Biochemist: The target is general odorant-binding protein 69a from Opiinae: MKSGIFLGLAIFFVAQNYQNAEAKMTIPQVTNMLVPMRKTCTQKIGVAPELIDAPKTGPMPDDPTLKCYYACLLKMIKVVTKEGLPNYESMLKQMDIMLPADDTTARLKEVINICAPQVTSTEACDGTWQFIKCFYETDKNVCFFP

The starting design is a 75-residue minibinder: SEAERKKAVIRSQIARAERLRAEFLKKPGAEPYIRALDSFLTFARALLEQNPEKAYALRDFFQSFLDSEQFQLNQ

The predicted pose of the binder on its target:
């Protein structure tokens, strides 16, 4: 039996207990929960994956299927109004419960508040697209959309 | 008690996630679904242990996640 194994296990147990003092999600955990939704919404809407990937490195496509893809994502997360538009109060409330109080979360909230008044359309796909477009144009570093 | 009933709701959702996970393990290409369910389970278990009232407050979110179309198993 190796003495280093026992010491390593003790350090591991301390680290495990410390990291969840208040249960919150990390960004990778949030991303893991969102990734399968891309397949579902892509299949449901019929959007080409290239359109979903385009705004990550270039301008946001003005494409009807991409607009409804984003609306499908927000609906699956349950952060939409009855009309299917982004529900900012629900987004901010869920973030307060699930995400840690760190710089990334603060920036996400700031971008939500910047982009909410930019939504002028009352149609769910187009209004959601206006919101997501603003998100990408404001700060790509906090755009975790699959 | 009411507190125990609230916890039982979350435990039932956790058990459902565990059953979904077991079903997805039988399928090829399931790794993204397993990671999604493991992220859910890690969060839900920790929240139930540390703050059962907040866990219960999120029960509709938990239910909606588990009911989402992404977890419908095609037979």
């Amino acid at each position: 039996m190796k003495s280093g194994i026992f010491l390593g296990l003790a350090i591991f147990f301390v680290a495990q207990n410390y990291q969840n003092a208040e249960a919150k999600m990390t960004i990778p955990q949030v991303t893991n929960m969102l990734v399968p939704m891309r397949k579902t919404c892509t299949q449901k809407i019929g959007v080409a994956p290239e359109l979903i990937d385009a705004p990550k490195t270039g301008p946001m496509p003005d494409d009807p299927t991409l607009k409804c893809y984003y609306a499908c994502l927000l609906k699956m997360i349950k952060v939409v109004t009855k009309e299917g538009l982004p529900n900012y109060e629900s987004m901010l409330k869920q973030m307060d419960i699930m995400l840690p109080a760190d710089d990334t979360t603060a920036r996400l909230k700031e971008v939500i508040n910047i982009c909410a008044p930019q939504v002028t359309s009352t149609e769910a796909c187009d209004g959601t697209w206006q919101f997501i477009k603003c998100f990408y144009e404001t700060d790509k570093n906090v755009c975790f959309f699959p | 008690s009411e507190a125990e009933r609230k916890k039982a709701v979350i435990r039932s959702q956790i058990a459902r996630a565990e059953r979904l996970r077991a079903e997805f393990l039988k399928k090829p290409g399931a790794e993204p679904y397993i990671r999604a369910l493991d992220s859910f389970l890690t969060f839900a278990r920790a929240l139930l242990e540390q703050n059962p009232e907040k866990a219960y407050a999120l029960r509709d979110f938990f239910q909606s996640f588990l009911d989402s179309e992404q977890f419908q198993l095609n037979q």

Where do they meet?

Structural biologist: Binder helices 2 and 3 cover a largely helical site. It includes target methionines M25, M33, M37, M76 and M98, along with P36 and I97, and is bordered by a loop running from A21 to M25. All the structures and binding effects we discuss are computed, not measured.

Biochemist: The first round mutates the binder with P32L/A46S. In helix 2, P32 grazes target N32, V35 and P36, while A46 grazes target A23.

Structural biologist: The pair is predicted to diminish binding sharply. L32 rests on target V35, and S46 remains marginal. These small contact changes don't explain the loss, and neither mutation can be singled out.

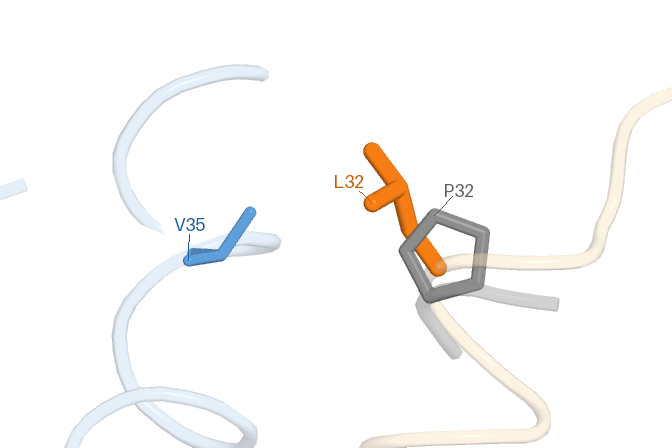
P32L beside target V35, with the old side chain gray, the new one orange and target residues blue. Only one of the repeated predictions is pictured each time, with dashes for its possible hydrogen bonds; the text goes by what most predictions agree on, which may be fewer bonds.

Biochemist: Next is A57E/L58A in helix 3. A57 has no steady partner, and L58 leans on target I97.

Structural biologist: This is computed to be favorable, and it becomes the incumbent, our best design so far. Both new residues only brush target I97, while binder A46 settles against target A23. Trimming the leucine may let the binder seat better, but the two mutations aren't tested separately.

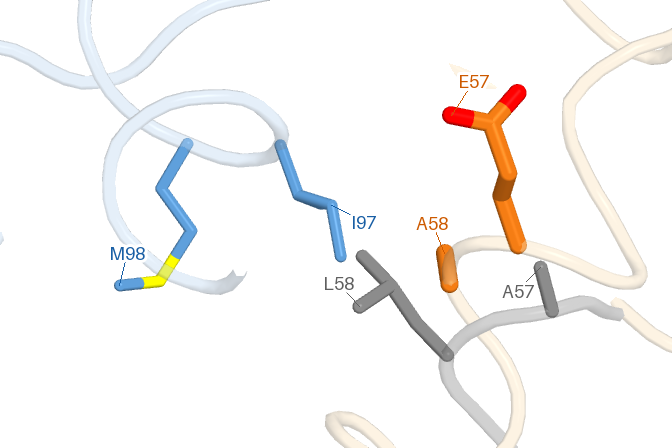
A57E/L58A with target I97 and M98.

Biochemist: What about A36M? That helix 2 alanine sits against target M33 and P36.

Structural biologist: It is computed to be strongly unfavorable. The methionine meets target V35 and P36 instead, and binder Y33, R35 and S39 all lose packing. Probably the helix lies too close here to accommodate a longer side chain.

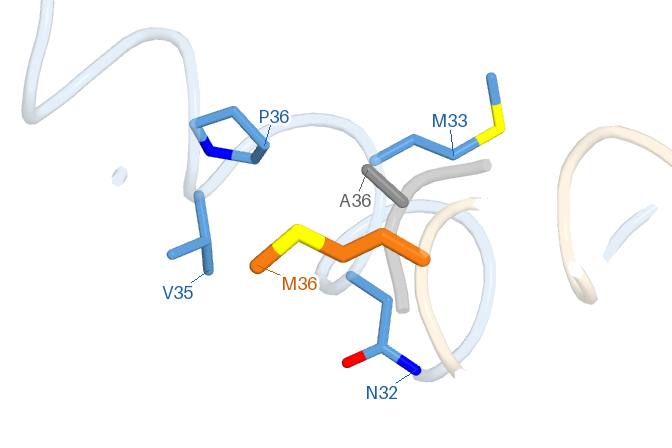
A36M with target N32, M33, V35 and P36.

Biochemist: And F43L, further along helix 2? The ring touches target A23, K24, M25 and M98.

Structural biologist: Binding is predicted to diminish. Leucine keeps the two methionines but misses A23 and K24, and binder S39 loses its hydrogen bond to target N32. The larger ring seems needed to span both the loop and the methionines.

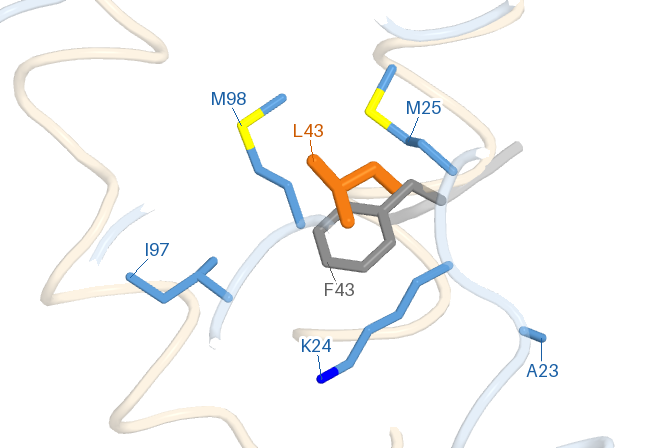
F43L with target A23, K24, M25, I97 and M98.

Biochemist: T42A changes the neighboring threonine, which only skims target Q29.

Structural biologist: Predicted binding is essentially unchanged, so the incumbent stays. Alanine skims Q29 too, suggesting that the threonine's hydroxyl and methyl add little.

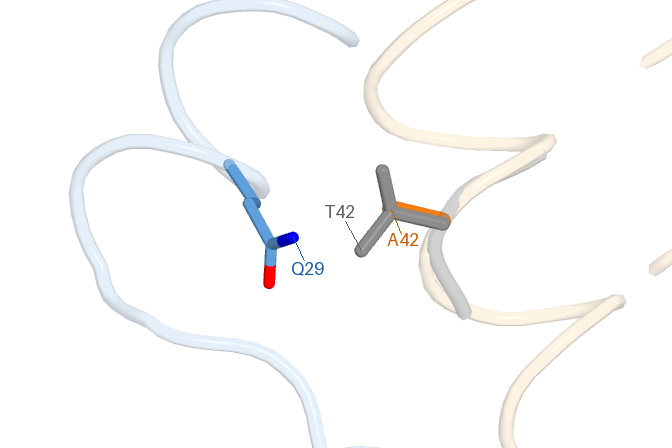
T42A beside target Q29.

Biochemist: Then P32E/Q50I. The proline is peripheral, and Q50, late in helix 2, hydrogen-bonds to the backbone of target A23.

Structural biologist: Together they are computed to be unfavorable. E32 contacts target V35. I50 lies against target A21 and A23, but its side chain cannot hydrogen-bond, and binder N51 loses its own bond to A23. A weaker polar hold on the loop is a plausible cause, though E32 may contribute.

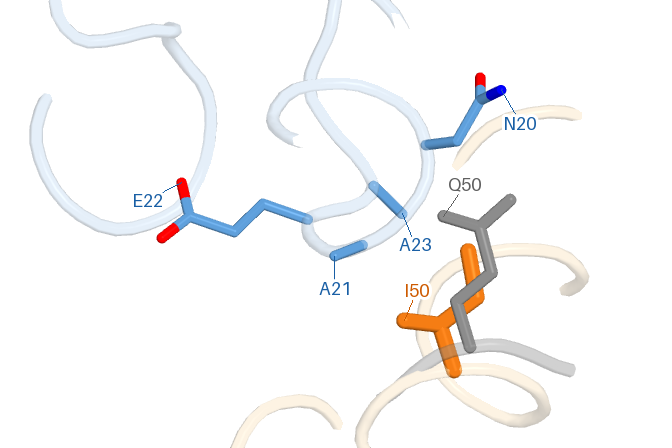
Q50I with target N20, A21, E22 and A23.

Biochemist: How does P32Q fare alone, given the proline's faint contact with target N32, V35 and P36?

Structural biologist: It is computed to be neutral and isn't kept. Glutamine packs against V35 and P36, while binder R35 leaves target N32. Proline itself appears dispensable here.

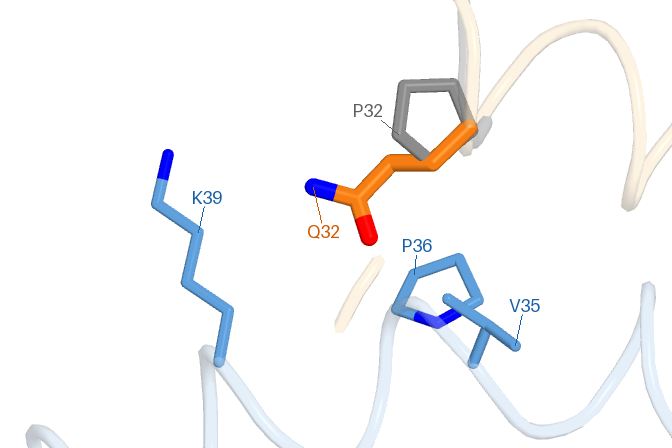
P32Q with target V35, P36 and K39.

Biochemist: In helix 3, S64H replaces a serine that rests on target K78.

Structural biologist: The prediction hardly moves, and the incumbent stands. Histidine also rests on K78. Binder F43 and F61 gain contacts while A46 and N51 lose theirs with the target loop, so the changes may cancel.

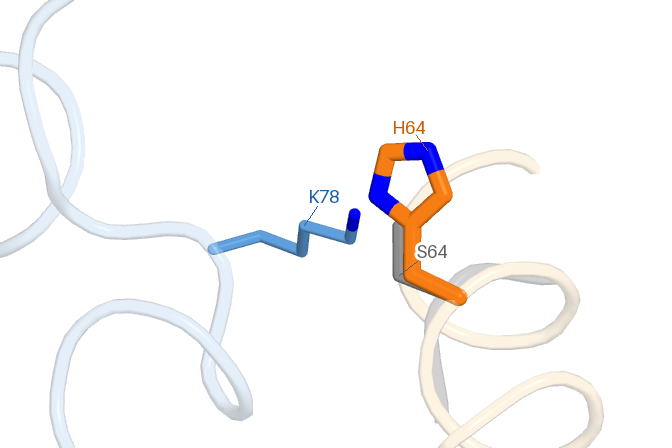
S64H beside target K78.

Biochemist: Now R35Y/A36L. R35 lies on target N32, and A36 on target M33 and P36.

Structural biologist: This is predicted to diminish binding greatly. Y35 makes only glancing contact, L36 meets target N32 in place of the alanine's partners, and binder S39 loses its hydrogen bond. Crowding at 36 would fit the A36M result, although the tyrosine may share responsibility.

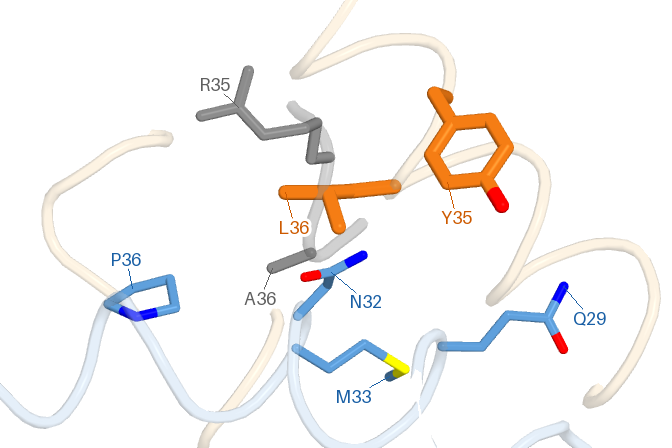
R35Y/A36L with target Q29, N32, M33 and P36.

Biochemist: What of A36V/F43L? That alters the alanine on target M33 and P36, and the ring on target A23, K24, M25 and M98.

Structural biologist: It is computed to be highly unfavorable, with no reliable placement of the binder from which to read contacts. F43L alone has a milder predicted cost, so even valine's branched side chain may be too much at 36.

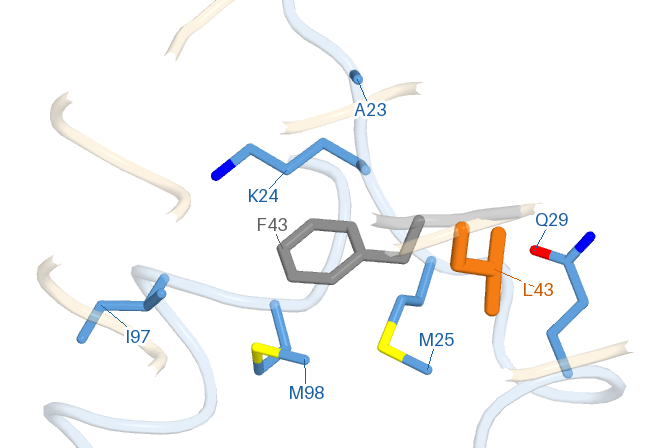
F43L with target A23, K24, M25, Q29, I97 and M98.

Biochemist: F43V/N51P changes the same ring and a binder loop residue. N51 touches target E22 and hydrogen-bonds to the A23 backbone.

Structural biologist: Binding is predicted to diminish steeply. Of the ring's partners, valine retains just M25, and proline has no steady partner. Binder Q50 loses its hydrogen bond, and binder K54 its salt bridge to target E22. Both mutations probably loosen the hold on the target loop.

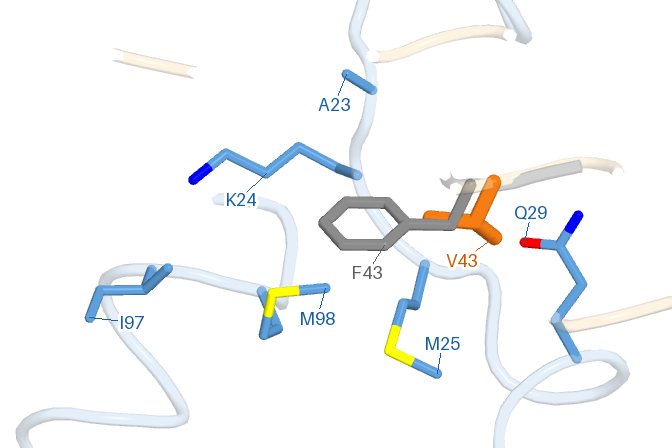
F43V with target A23, K24, M25, Q29, I97 and M98.

Biochemist: Near the end of helix 3 is Q72M. The glutamine makes no consistent target contact.

Structural biologist: This mutation is predicted to boost binding, and it joins A57E/L58A in the incumbent. M72 packs against target K39, as binder Y33 now does. Methionine likely suits the hydrocarbon stem of that lysine. Contacts shift elsewhere too: binder D60 reaches target K78 and F61 reaches target M37, while binder A36 and S39 leave target M33.

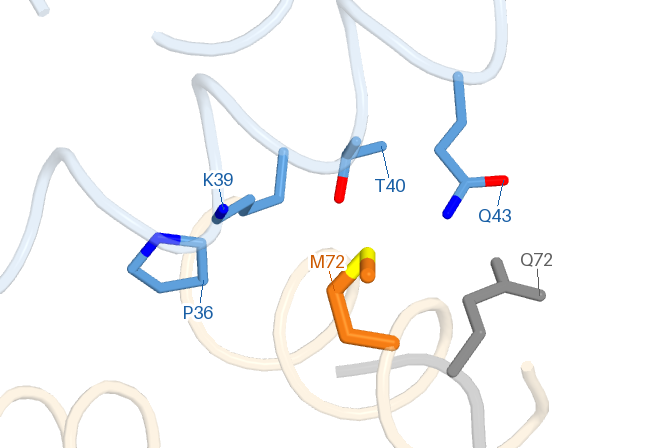
Q72M with target P36, K39, T40 and Q43, the old binder overlaid on the new pose.

Biochemist: D60G removes that helix 3 side chain from target K78. What happens?

Structural biologist: No real change is predicted, and we retain the aspartate. Glycine scarcely reaches K78, so this contact seems to contribute little.

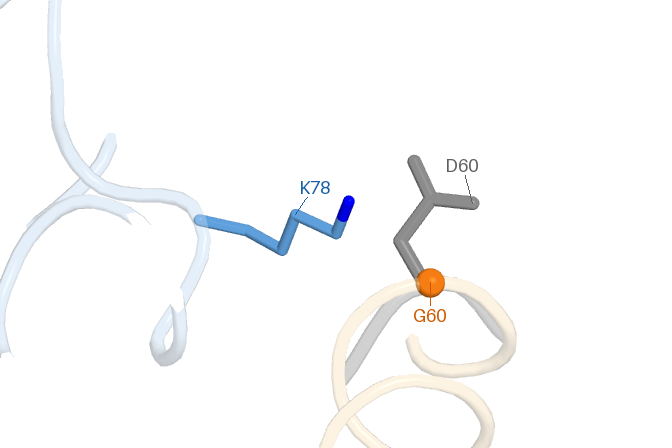
D60G beside target K78.

Biochemist: And F61L? This helix 3 ring touches target M33, M37, I77, Q94 and M98.

Structural biologist: The swap is computed to be about neutral, leaving the incumbent in place. Leucine keeps I77, Q94 and M98 while giving up M33 and M37. A sizable hydrophobic side chain apparently suffices, aromatic or not.

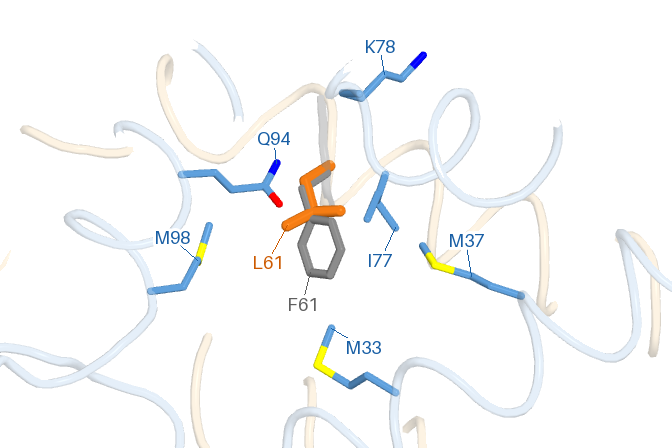
F61L with target M33, M37, I77, K78, Q94 and M98.

Biochemist: K54R/E57D preserves both charges. K54, in the binder loop, pairs with target E22 near the like-charged K24, and E57 now lies on target I97.

Structural biologist: Predicted binding holds level, so neither is adopted. R54 trades the salt bridge for packing on E22 and hydrogen bonds to the backbones of target A23 and I97. D57 stays on I97, and binder Q50 loses its bond to A23. The gains and losses may balance.

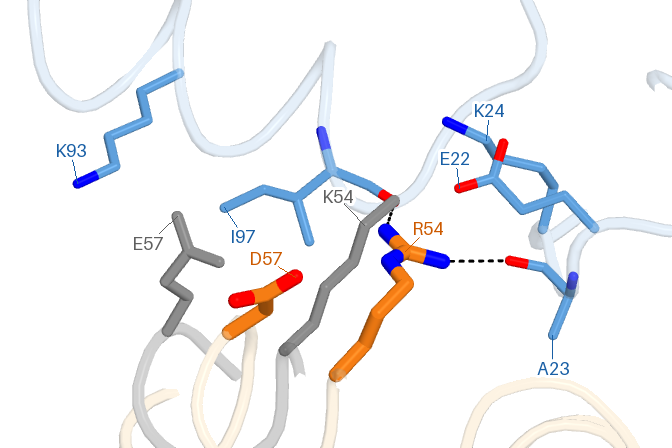
K54R/E57D with target E22, A23, K24, K93 and I97.

Biochemist: What about F61E, where the ring meets target M33, M37, I77, Q94 and M98?

Structural biologist: It is computed to be severely unfavorable, and the model finds no trustworthy binding arrangement. Since leucine is tolerated, the likely problem is burying a carboxylate among mostly nonpolar side chains, which cannot replace the water it gives up.

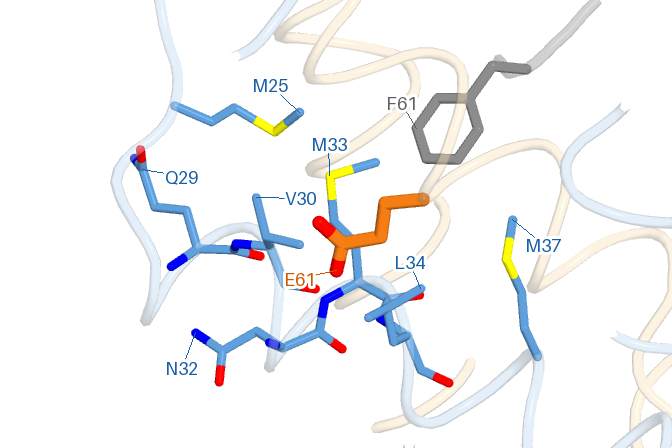
F61E overlaid on the earlier design's pose, with target M25, Q29, V30, N32, M33, L34 and M37.

Biochemist: Next, S64L. In this incumbent, the serine touches target M76 and hydrogen-bonds to its backbone.

Structural biologist: Leucine is predicted to diminish binding. It contacts target M76, I77 and K78 but loses the hydrogen bond, and the extra packing apparently doesn't compensate. Histidine is tolerated in the earlier incumbent, so polarity may matter more than size.

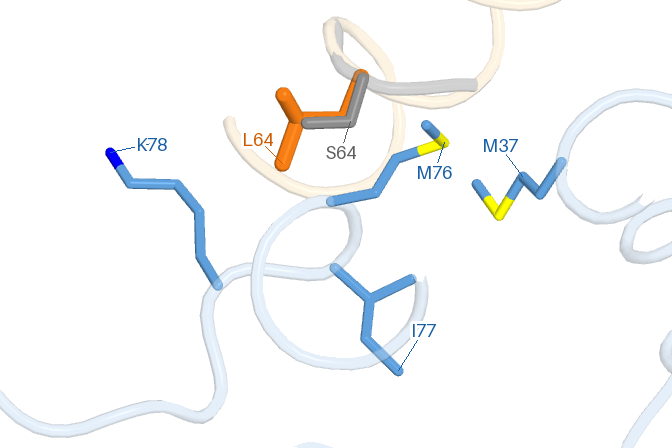
S64L with target M37, M76, I77 and K78.

Biochemist: E69F replaces a helix 3 glutamate lying against target P36.

Structural biologist: That is computed to be unfavorable. The ring also lies on P36, but binder F65 and S68 lose contact with that proline, and binder S64 shifts its packing from target M76 to K78. The bulk may disturb the helix's seating, though the contacts don't settle it.

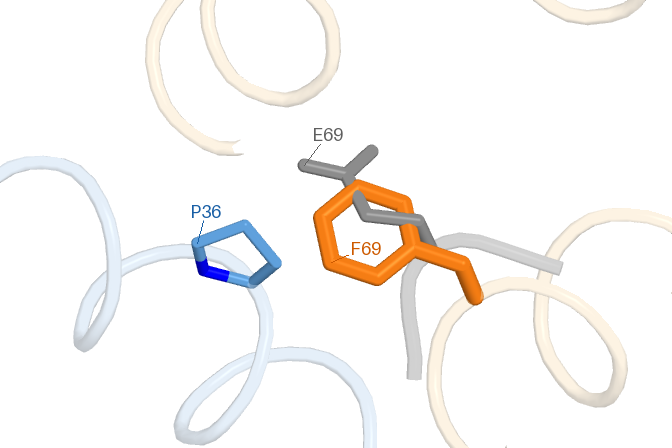
E69F beside target P36.

Biochemist: And S39W/L47D in helix 2? S39 touches target Q29 and hydrogen-bonds to target N32, while L47 rests on target A23.

Structural biologist: The combination is predicted to diminish binding substantially. W39 lies on Q29 and N32 without the hydrogen bond, D47 puts a charge against A23, and binder Q50 loses its bond to that backbone. Either the bulk or the charge could be responsible.

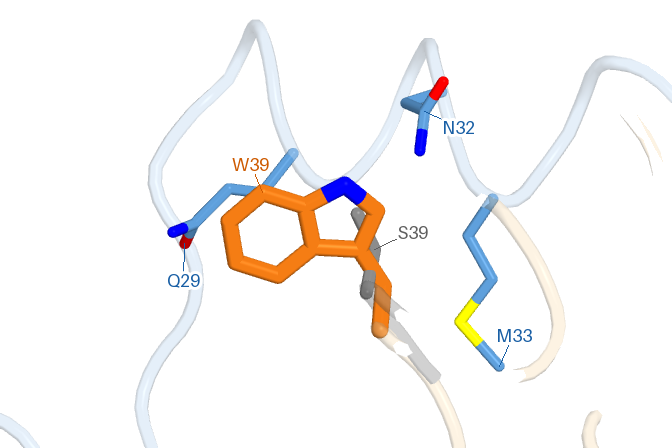
S39W with target Q29, N32 and M33.

Biochemist: Which design is best overall?

Structural biologist: The one carrying A57E/L58A/Q72M, which is predicted to bind far better than the start, with a confidently modelled interface: SEAERKKAVIRSQIARAERLRAEFLKKPGAEPYIRALDSFLTFARALLEQNPEKAYEARDFFQSFLDSEQFMLNQ

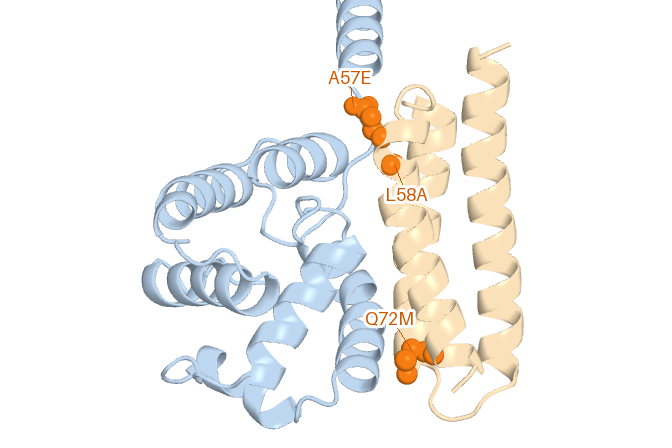
The final complex, with the target pale blue, the binder pale orange and side chains differing from the start as orange spheres.

Biochemist: So what does this target want from a binder?

Structural biologist: The predictions favor a hydrophobic center over the target's methionines: phenylalanine at binder position 43 and phenylalanine or leucine at 61. F40 and F65 also pack there, though neither is varied. Position 36 does best as alanine, close against target P36. Methionine at 72 adds contact with target K39, and E57 with A58 is favored as a pair near target I97.

Around that center, the predictions favor polar residues: S64 for the target M76 backbone and, judging only from paired mutations, S39 for target N32 and Q50 and N51 for the target A23 backbone. Binder positions 42 and 60 tolerate trimming. The changes to avoid are enlarging 36, shrinking 43, putting a negative charge at 61, and placing leucine at 64 or phenylalanine at 69.